The surface that the binder covers belongs to a NinX family protein from Burkholderiales. It is built mainly from neighbouring strands and the loops beside them, and it sets greasy and aromatic side chains among several acidic ones. The binder is a 67-residue minibinder that meets this surface with two helices and the loop between them. No laboratory measurement informed what follows: the structures and the effects on binding are all computational predictions, and whether any of these designs really binds is unknown.

Target sequence: MKVSDLEGVTLEYWVGRAEGYEFIDIPADVDGANASRVLAPPGLFQSGWVPMPKGRYSHILKPWSRRWEDAGPIIERNSIGITTWLEGDWCAAIDLNAHTQYDGGILDGKGFQIGPTPLIAAMRAYVASKFGEEVPDEAAL

Starting binder sequence: MDEKDREIARRLLEAAEFLYERGRYSLAETLFEKLERKLEEVGADVEDLDEDLAERFRELREKLRAR

Predicted complex (target, then binder):
């Protein structure tokens, strides 16, 4: 699957993977009911302390491609440059700065991607910077 | 095809060419598909680009199909 095609929950799955989220298995109760597998933040089981709410969680993904509060820390940590593209689209790349002055500018940037919104472009750029331009189709959701 | 649409098509083609030459084939293909969709949206054919752009369009299409 092309990173340039990622959107919605699929894009947020791969942002989670880029953030180091991992699958964890929640054991079934005594009769095998309620067993599940979730994609969880890094370090959730690191000390043997797992503050898991009661109930079943398939994954704990943030809306990184739709909510600035969630995306902002990623954008800041990775120095993601975001600017307008063509016809109302947006583009983004890693480690872009205002001192770069050449025609290839952002096109040559690490993880360069486009998207219909600033956050989609930025999150695609982050995913591409970690995994390249394509990701496996069998990503679990 | 008006001048605004021709300029957008030219920019898409140039970006796709640049990315192809840098080995970013997946994104180059995505931008080329956007260019094709743009031409279809405005009711234009490749021949409605100038002669130079039309030849570059066909050349890039061939390269992308060969991958």

In the starting model, the binder's first helix laid Ile8, Arg11, Leu12, Ala15, Phe18 and Leu19 along a strip running from the target's Trp85, Leu86 and Glu87 to Leu107 and Phe112, while Arg22 formed a salt bridge with target Asp108. Arg24, in the loop, hydrogen-bonded to the backbone of target Gly109 and lay against Glu133. On the second helix, Leu27 covered target Phe112, Thr30 met Ser4, Glu29 and Glu33 paired with Lys2, and Lys34 and Lys38 paired with Asp89 and Glu87. This design was the first incumbent.

The first step combined p.Arg24Val in the loop with p.Thr30Phe on the second helix. Together, these changes were predicted to hurt binding badly. Arg24 had held the Gly109 backbone and Thr30 had hydrogen-bonded to target Ser4; neither Val nor Phe has a side chain that can form such bonds, which may have contributed. The variant's own placement was too uncertain to read, and the incumbent stayed.

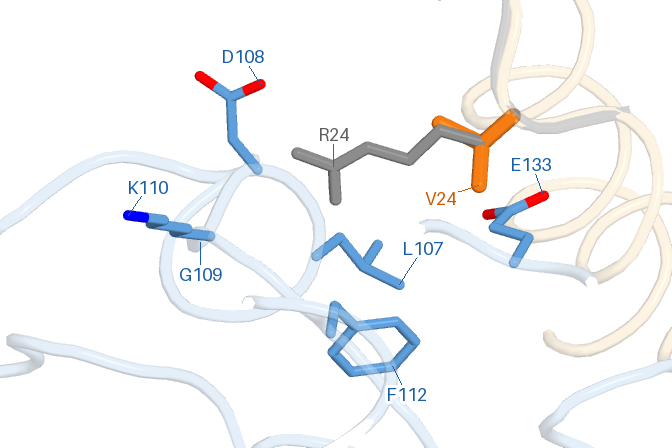
With the old side chain in gray, the new one in orange and the target in blue, p.Arg24Val is laid onto the earlier pose near target Gly109, Phe112 and Glu133. Throughout, dashed lines are the polar contacts of just the one model drawn; the discussion ignores those that don't recur across predictions.

The second step made three changes around the loop: p.Arg22Lys, p.Arg24Ser and p.Ser26Gly. With them engineered in, the target was expected to find the binder a much looser partner. Lys22 kept the salt bridge with target Asp108, and Gly26 kept its backbone hydrogen bond to Glu133. Ser24 also bonded to Glu133 but lost the Gly109 backbone, perhaps because its side chain is so much shorter than that of Arg. The incumbent was retained.

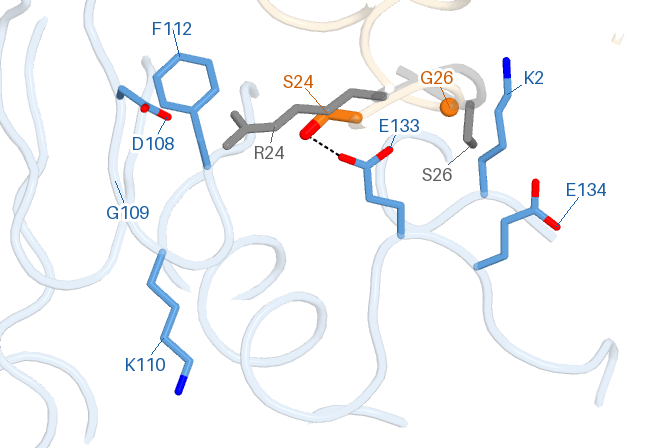
p.Arg24Ser and p.Ser26Gly are shown beside target Gly109, Phe112 and Glu133.

The third step joined p.Phe18Asn on the first helix to p.Leu27Val and p.Glu33Gln on the second. As far as binding the target went, the set was predicted to be strongly detrimental. Phe18 had rested on target Gly104, Leu107 and Asp108, whereas Asn18 made no steady contact, as might be expected of a small polar side chain replacing a large aromatic one. Val27 still covered Phe112, and Gln33 kept a hydrogen bond to Lys2. The incumbent was unchanged.

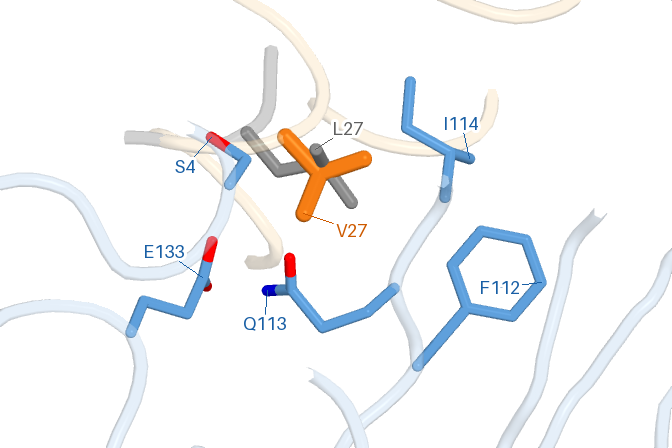
p.Leu27Val is shown against target Phe112, Gln113 and Glu133.

The fourth step paired p.Phe18Leu with p.Arg22Thr, both on the first helix. The predicted affinity class was compromised, though less severely than in the steps before. Leu18 still touched target Leu107 but no longer Gly104 or Asp108, and Thr22 reached nothing steadily. Thr carries no charge, so the loss of the salt bridge with Asp108 probably mattered, although the pair cannot be separated. Neither change was kept.

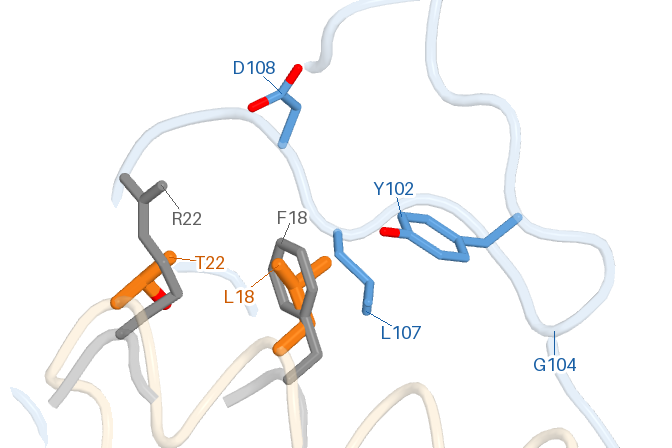
p.Phe18Leu and p.Arg22Thr are shown near target Gly104, Leu107 and Asp108.

The fifth step placed p.Ser26Trp and p.Glu29Leu on the second helix. The predicted affinity annotation was a steep decline from the incumbent. Ser26 had sat against target Glu133 and Glu29 had paired with Lys2. Uncharged Leu cannot form that salt bridge, and bulky Trp may have crowded the site, but no reliable arrangement emerged to test either idea. The incumbent stood.

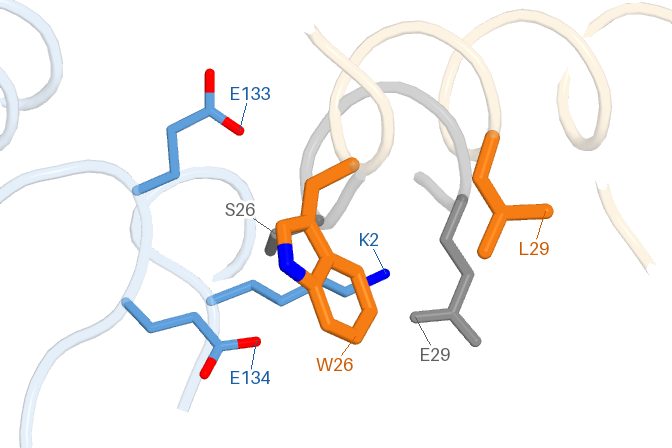
p.Ser26Trp and p.Glu29Leu are shown beside target Lys2, Glu133 and Glu134.

The sixth step brought together p.Arg22Asn, p.Arg24Asp and p.Glu33Trp. The interaction between the target and this variant was predicted to suffer greatly. The incumbent's two Arg residues faced target Asp108 and Glu133, so removing one positive charge and reversing the other probably made an acidic area harder to approach. The variant's contacts could not be modelled with confidence, and the incumbent was kept.

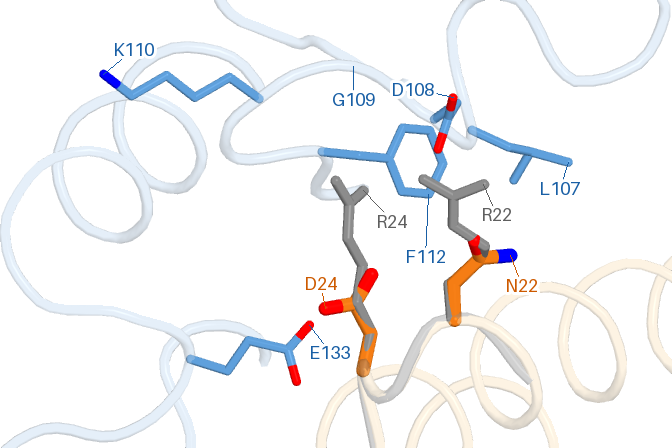
p.Arg22Asn and p.Arg24Asp are laid onto the earlier pose near target Asp108, Gly109 and Glu133.

The seventh step combined p.Arg11Ala, p.Leu27Arg and p.Glu29Arg. These changes were predicted to hurt binding severely. Arg11 had covered target Leu86, Leu27 had covered Phe112, and Glu29 had paired with Lys2. Arg29 would set positive charge against positive charge at Lys2, a likely source of trouble, though the new interface was left unresolved. Nothing was carried forward.

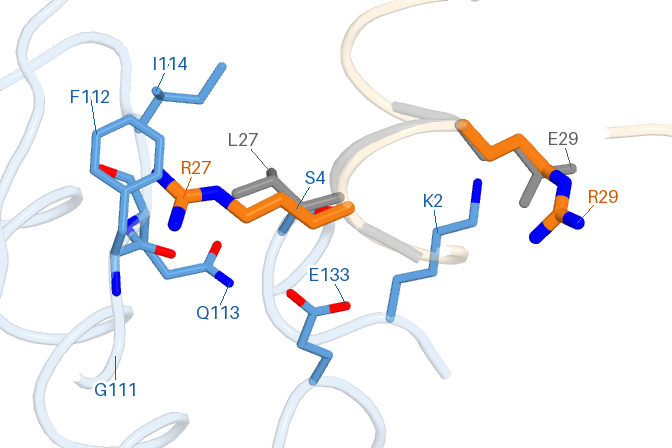
p.Leu27Arg and p.Glu29Arg are laid onto the earlier pose near target Lys2, Phe112 and Glu133.

The eighth step joined p.Ile8Phe, p.Arg24Phe and p.Glu33Asp. The target was expected to find this variant a far looser partner. Ile8 had leaned on target Glu87, and Glu33 had bridged to Lys2. At position 24, Phe offers no side-chain hydrogen bond to replace the one with the Gly109 backbone, which may be part of the cause. With no dependable pose, the shares of the three could not be divided, and the incumbent remained.

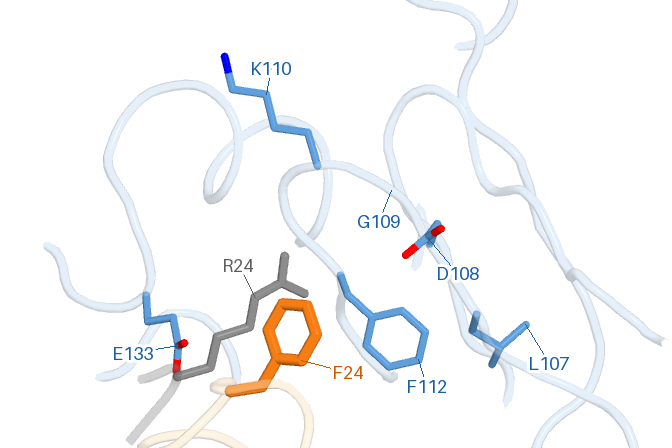
p.Arg24Phe is shown near target Gly109, Phe112 and Glu133.

The ninth step made two changes on the second helix, p.Leu27Met and p.Glu41Arg. As far as binding the target went, the pair was predicted to be strongly beneficial. Met27 kept the contact with target Phe112 and the backbone hydrogen bond to Glu133, and also lay against Gln113 and Glu133. Glu41 had touched nothing steadily, whereas Arg41 formed a salt bridge with Glu87, a plausible gain from opposite charges. Which change contributed more is unknown. Both were carried forward in a new incumbent.

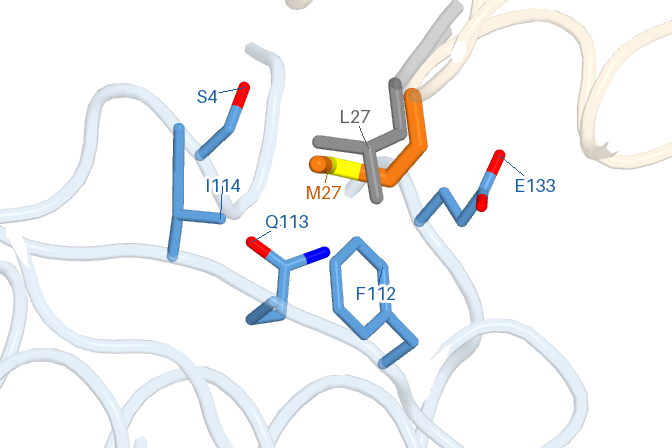
p.Leu27Met is shown against target Phe112, Gln113 and Glu133.

The tenth step tested p.Arg11Met with p.Arg24Val. The predicted affinity class was compromised. Met11 still covered target Leu86. Val24 kept its contact with Glu133 but lost the hydrogen bonds that Arg24 had made to the backbones of Leu107 and Gly109, which its nonpolar side chain could not replace; this is the likelier weakness. The salt bridge between Lys34 and target Asp89 also disappeared. The incumbent held.

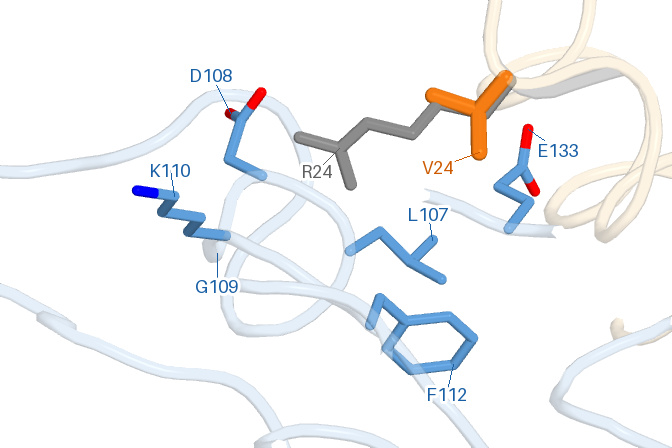
p.Arg24Val is shown near target Leu107, Gly109 and Glu133.

The eleventh step introduced two acids, p.Phe18Asp and p.Thr30Asp. The predicted affinity annotation was a large decline from the incumbent. Asp18 touched only target Ile106, and Asp30 gave up the hydrogen bond to Ser4 and came close to the target's own Asp5. Repulsion between like charges there may have added to the loss of the aromatic ring. Neither acid was kept.

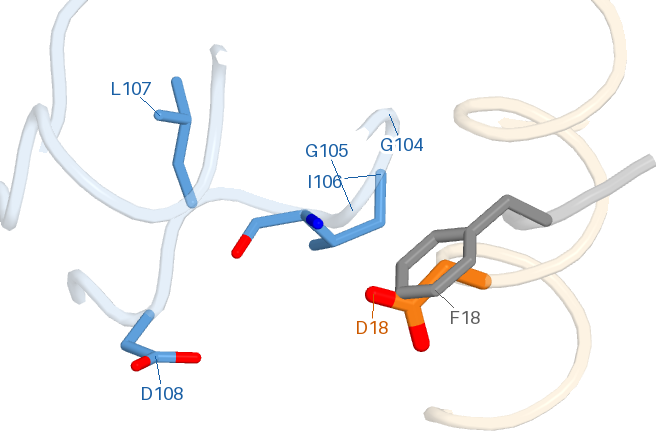
p.Phe18Asp is shown near target Gly104, Ile106 and Asp108.

The twelfth step paired p.Ala15Ser on the first helix with p.Lys34Tyr on the second. The interaction with the target was predicted to suffer heavily. Ala15 had rested on target Trp85 and Leu107, and Lys34 had bridged to Asp89 beside Ile114. Tyr lacks the positive charge needed for that bridge, a probable cost, but the variant's contacts were not confidently placed. The incumbent was retained.

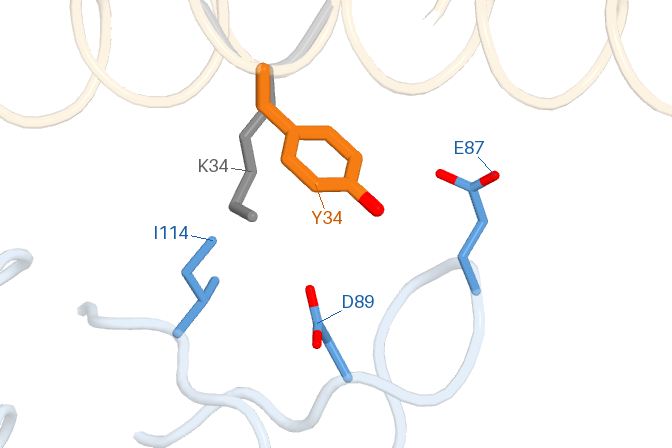
p.Lys34Tyr is laid onto the earlier pose near target Glu87, Asp89 and Ile114.

The thirteenth step made three changes on the first helix: p.Glu14Ile, p.Ala15His and p.Arg22Lys. Together they were predicted to help binding. Glu14 had made no steady contact, while Ile14 settled on target Ile106. His15 reached Ile106 and Phe112 and hydrogen-bonded to the backbone of Leu107, and Lys22 preserved the salt bridge with Asp108. The added greasy and aromatic surface probably suited this patch, though no single change can claim the gain. All three were carried into a new incumbent.

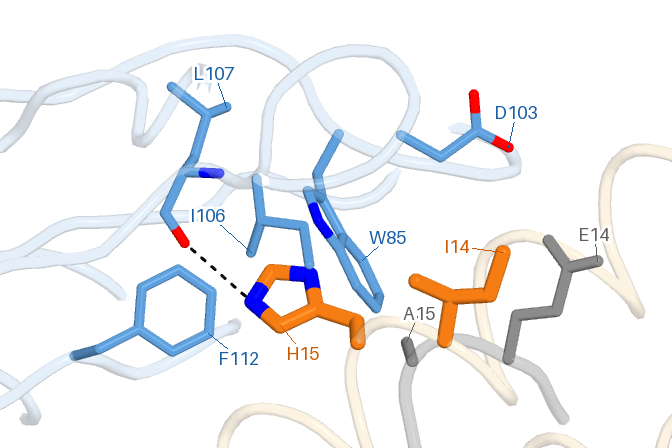
p.Glu14Ile and p.Ala15His are shown near target Ile106, Leu107 and Phe112.

The fourteenth step combined p.Leu19Arg, p.Arg24Gln and p.Glu33Tyr. The target was expected to find the result a looser partner. Arg19 gained a salt bridge with target Asp108 and a hydrogen bond to the Leu107 backbone. Against that, Gln24 kept only its contact with Glu133, and Tyr33 lost Lys2. The uncharged replacements at 24 and 33 may have cost more than Arg19 supplied. The incumbent stayed.

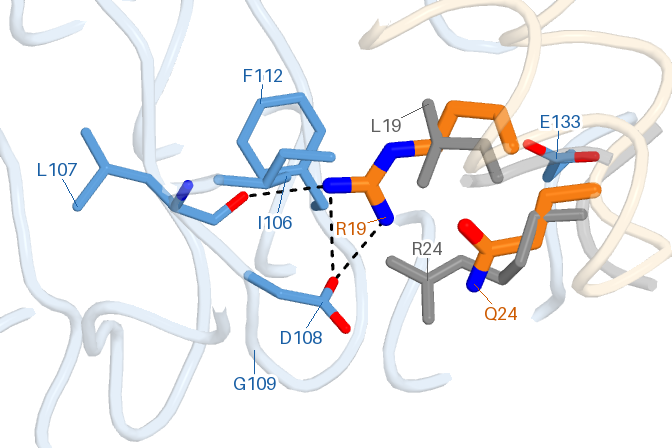
p.Leu19Arg and p.Arg24Gln are shown near target Leu107, Asp108 and Glu133.

The fifteenth step joined p.Phe18Tyr, p.Tyr25His and p.Met27Ile. As far as binding the target went, the set was predicted to be roughly neutral. Tyr18 kept its place on target Ile106 and Asp108 and added a hydrogen bond to Asp108, while Lys22 lost its salt bridge there; the two may have offset each other. His25, like Tyr25, made only marginal contact with Glu133, and Ile27 still covered Phe112 and Gln113. The incumbent was not replaced.

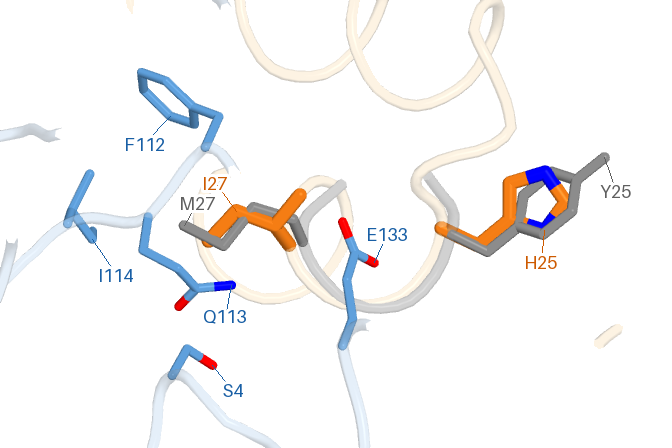
p.Tyr25His and p.Met27Ile are shown near target Phe112, Gln113 and Glu133.

The sixteenth step paired p.Ile14Phe with p.Phe18Tyr. The predicted affinity class was essentially unaltered. Phe14 met target Ile106 more weakly than Ile14 had. Tyr18 again bonded to Asp108 as the Lys22 salt bridge vanished, so a similar exchange may explain the balance. The incumbent stayed in place.

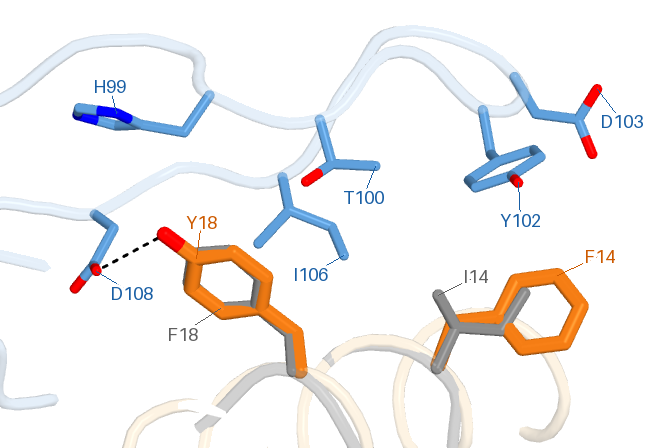
p.Ile14Phe and p.Phe18Tyr are shown near target Thr100, Ile106 and Asp108.

The seventeenth step placed p.Glu29Tyr and p.Leu31Ile on the second helix. The predicted affinity annotation was no clear departure from the incumbent. Ile31 covered target Trp85 as Leu31 had, as expected of side chains so alike. Tyr29 gave up the salt bridge with Lys2 and only grazed it, a loss whose lack of visible cost the contacts do not explain. Neither change was adopted.

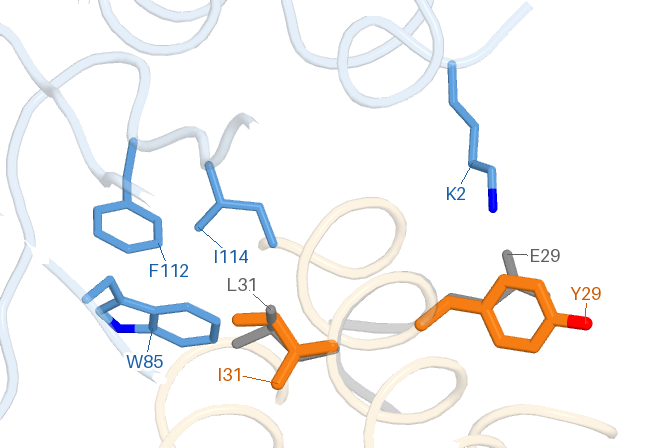
p.Glu29Tyr and p.Leu31Ile are shown near target Lys2, Trp85 and Ile114.

The best design overall was therefore the incumbent from the thirteenth step, carrying p.Glu14Ile, p.Ala15His, p.Arg22Lys, p.Leu27Met and p.Glu41Arg. It was predicted to bind far better than the starting design.

Final binder sequence: MDEKDREIARRLLIHAEFLYEKGRYSMAETLFEKLERKLERVGADVEDLDEDLAERFRELREKLRAR

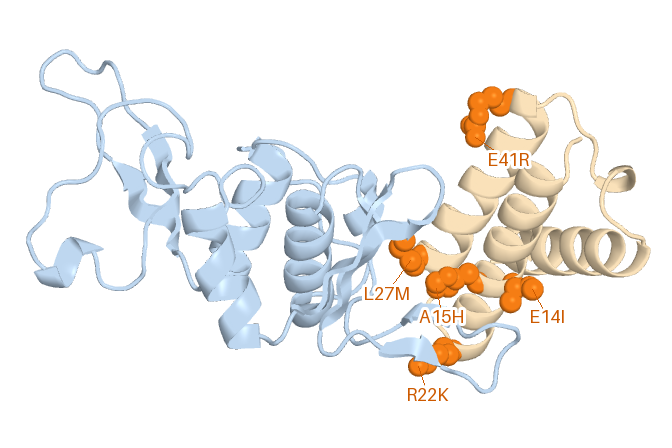
The whole final complex is shown with the target in pale blue, the binder in pale orange and the side chains that differ from the start as orange spheres.

The predictions favored a binder that matched both the greasy and the charged parts of this target. Position 18 called for an aromatic side chain over Ile106 and Asp108: Phe and Tyr were about equal, whereas sets containing Asn, Leu or Asp fared worse. Ile14 and His15 arrived with the improved design, and nonpolar Met or Ile at position 27 suited Phe112. Basic residues belonged opposite the target's acids, with Lys22 near Asp108, Lys34 near Asp89, and Lys38 and Arg41 near Glu87. Arg24 looked especially valuable, since every set that replaced it was predicted to be worse, although other changes were always present. Glu33 faced Lys2, and all sets altering it also fared worse; Glu29 seemed more replaceable, as Tyr was tolerated there. What the predictions advised against was acid near Asp108, Glu133 or Asp5, positive charge near Lys2, and the loss of Thr30, which met Ser4. Because most changes were tried in company, these remain preferences to test, not settled rules.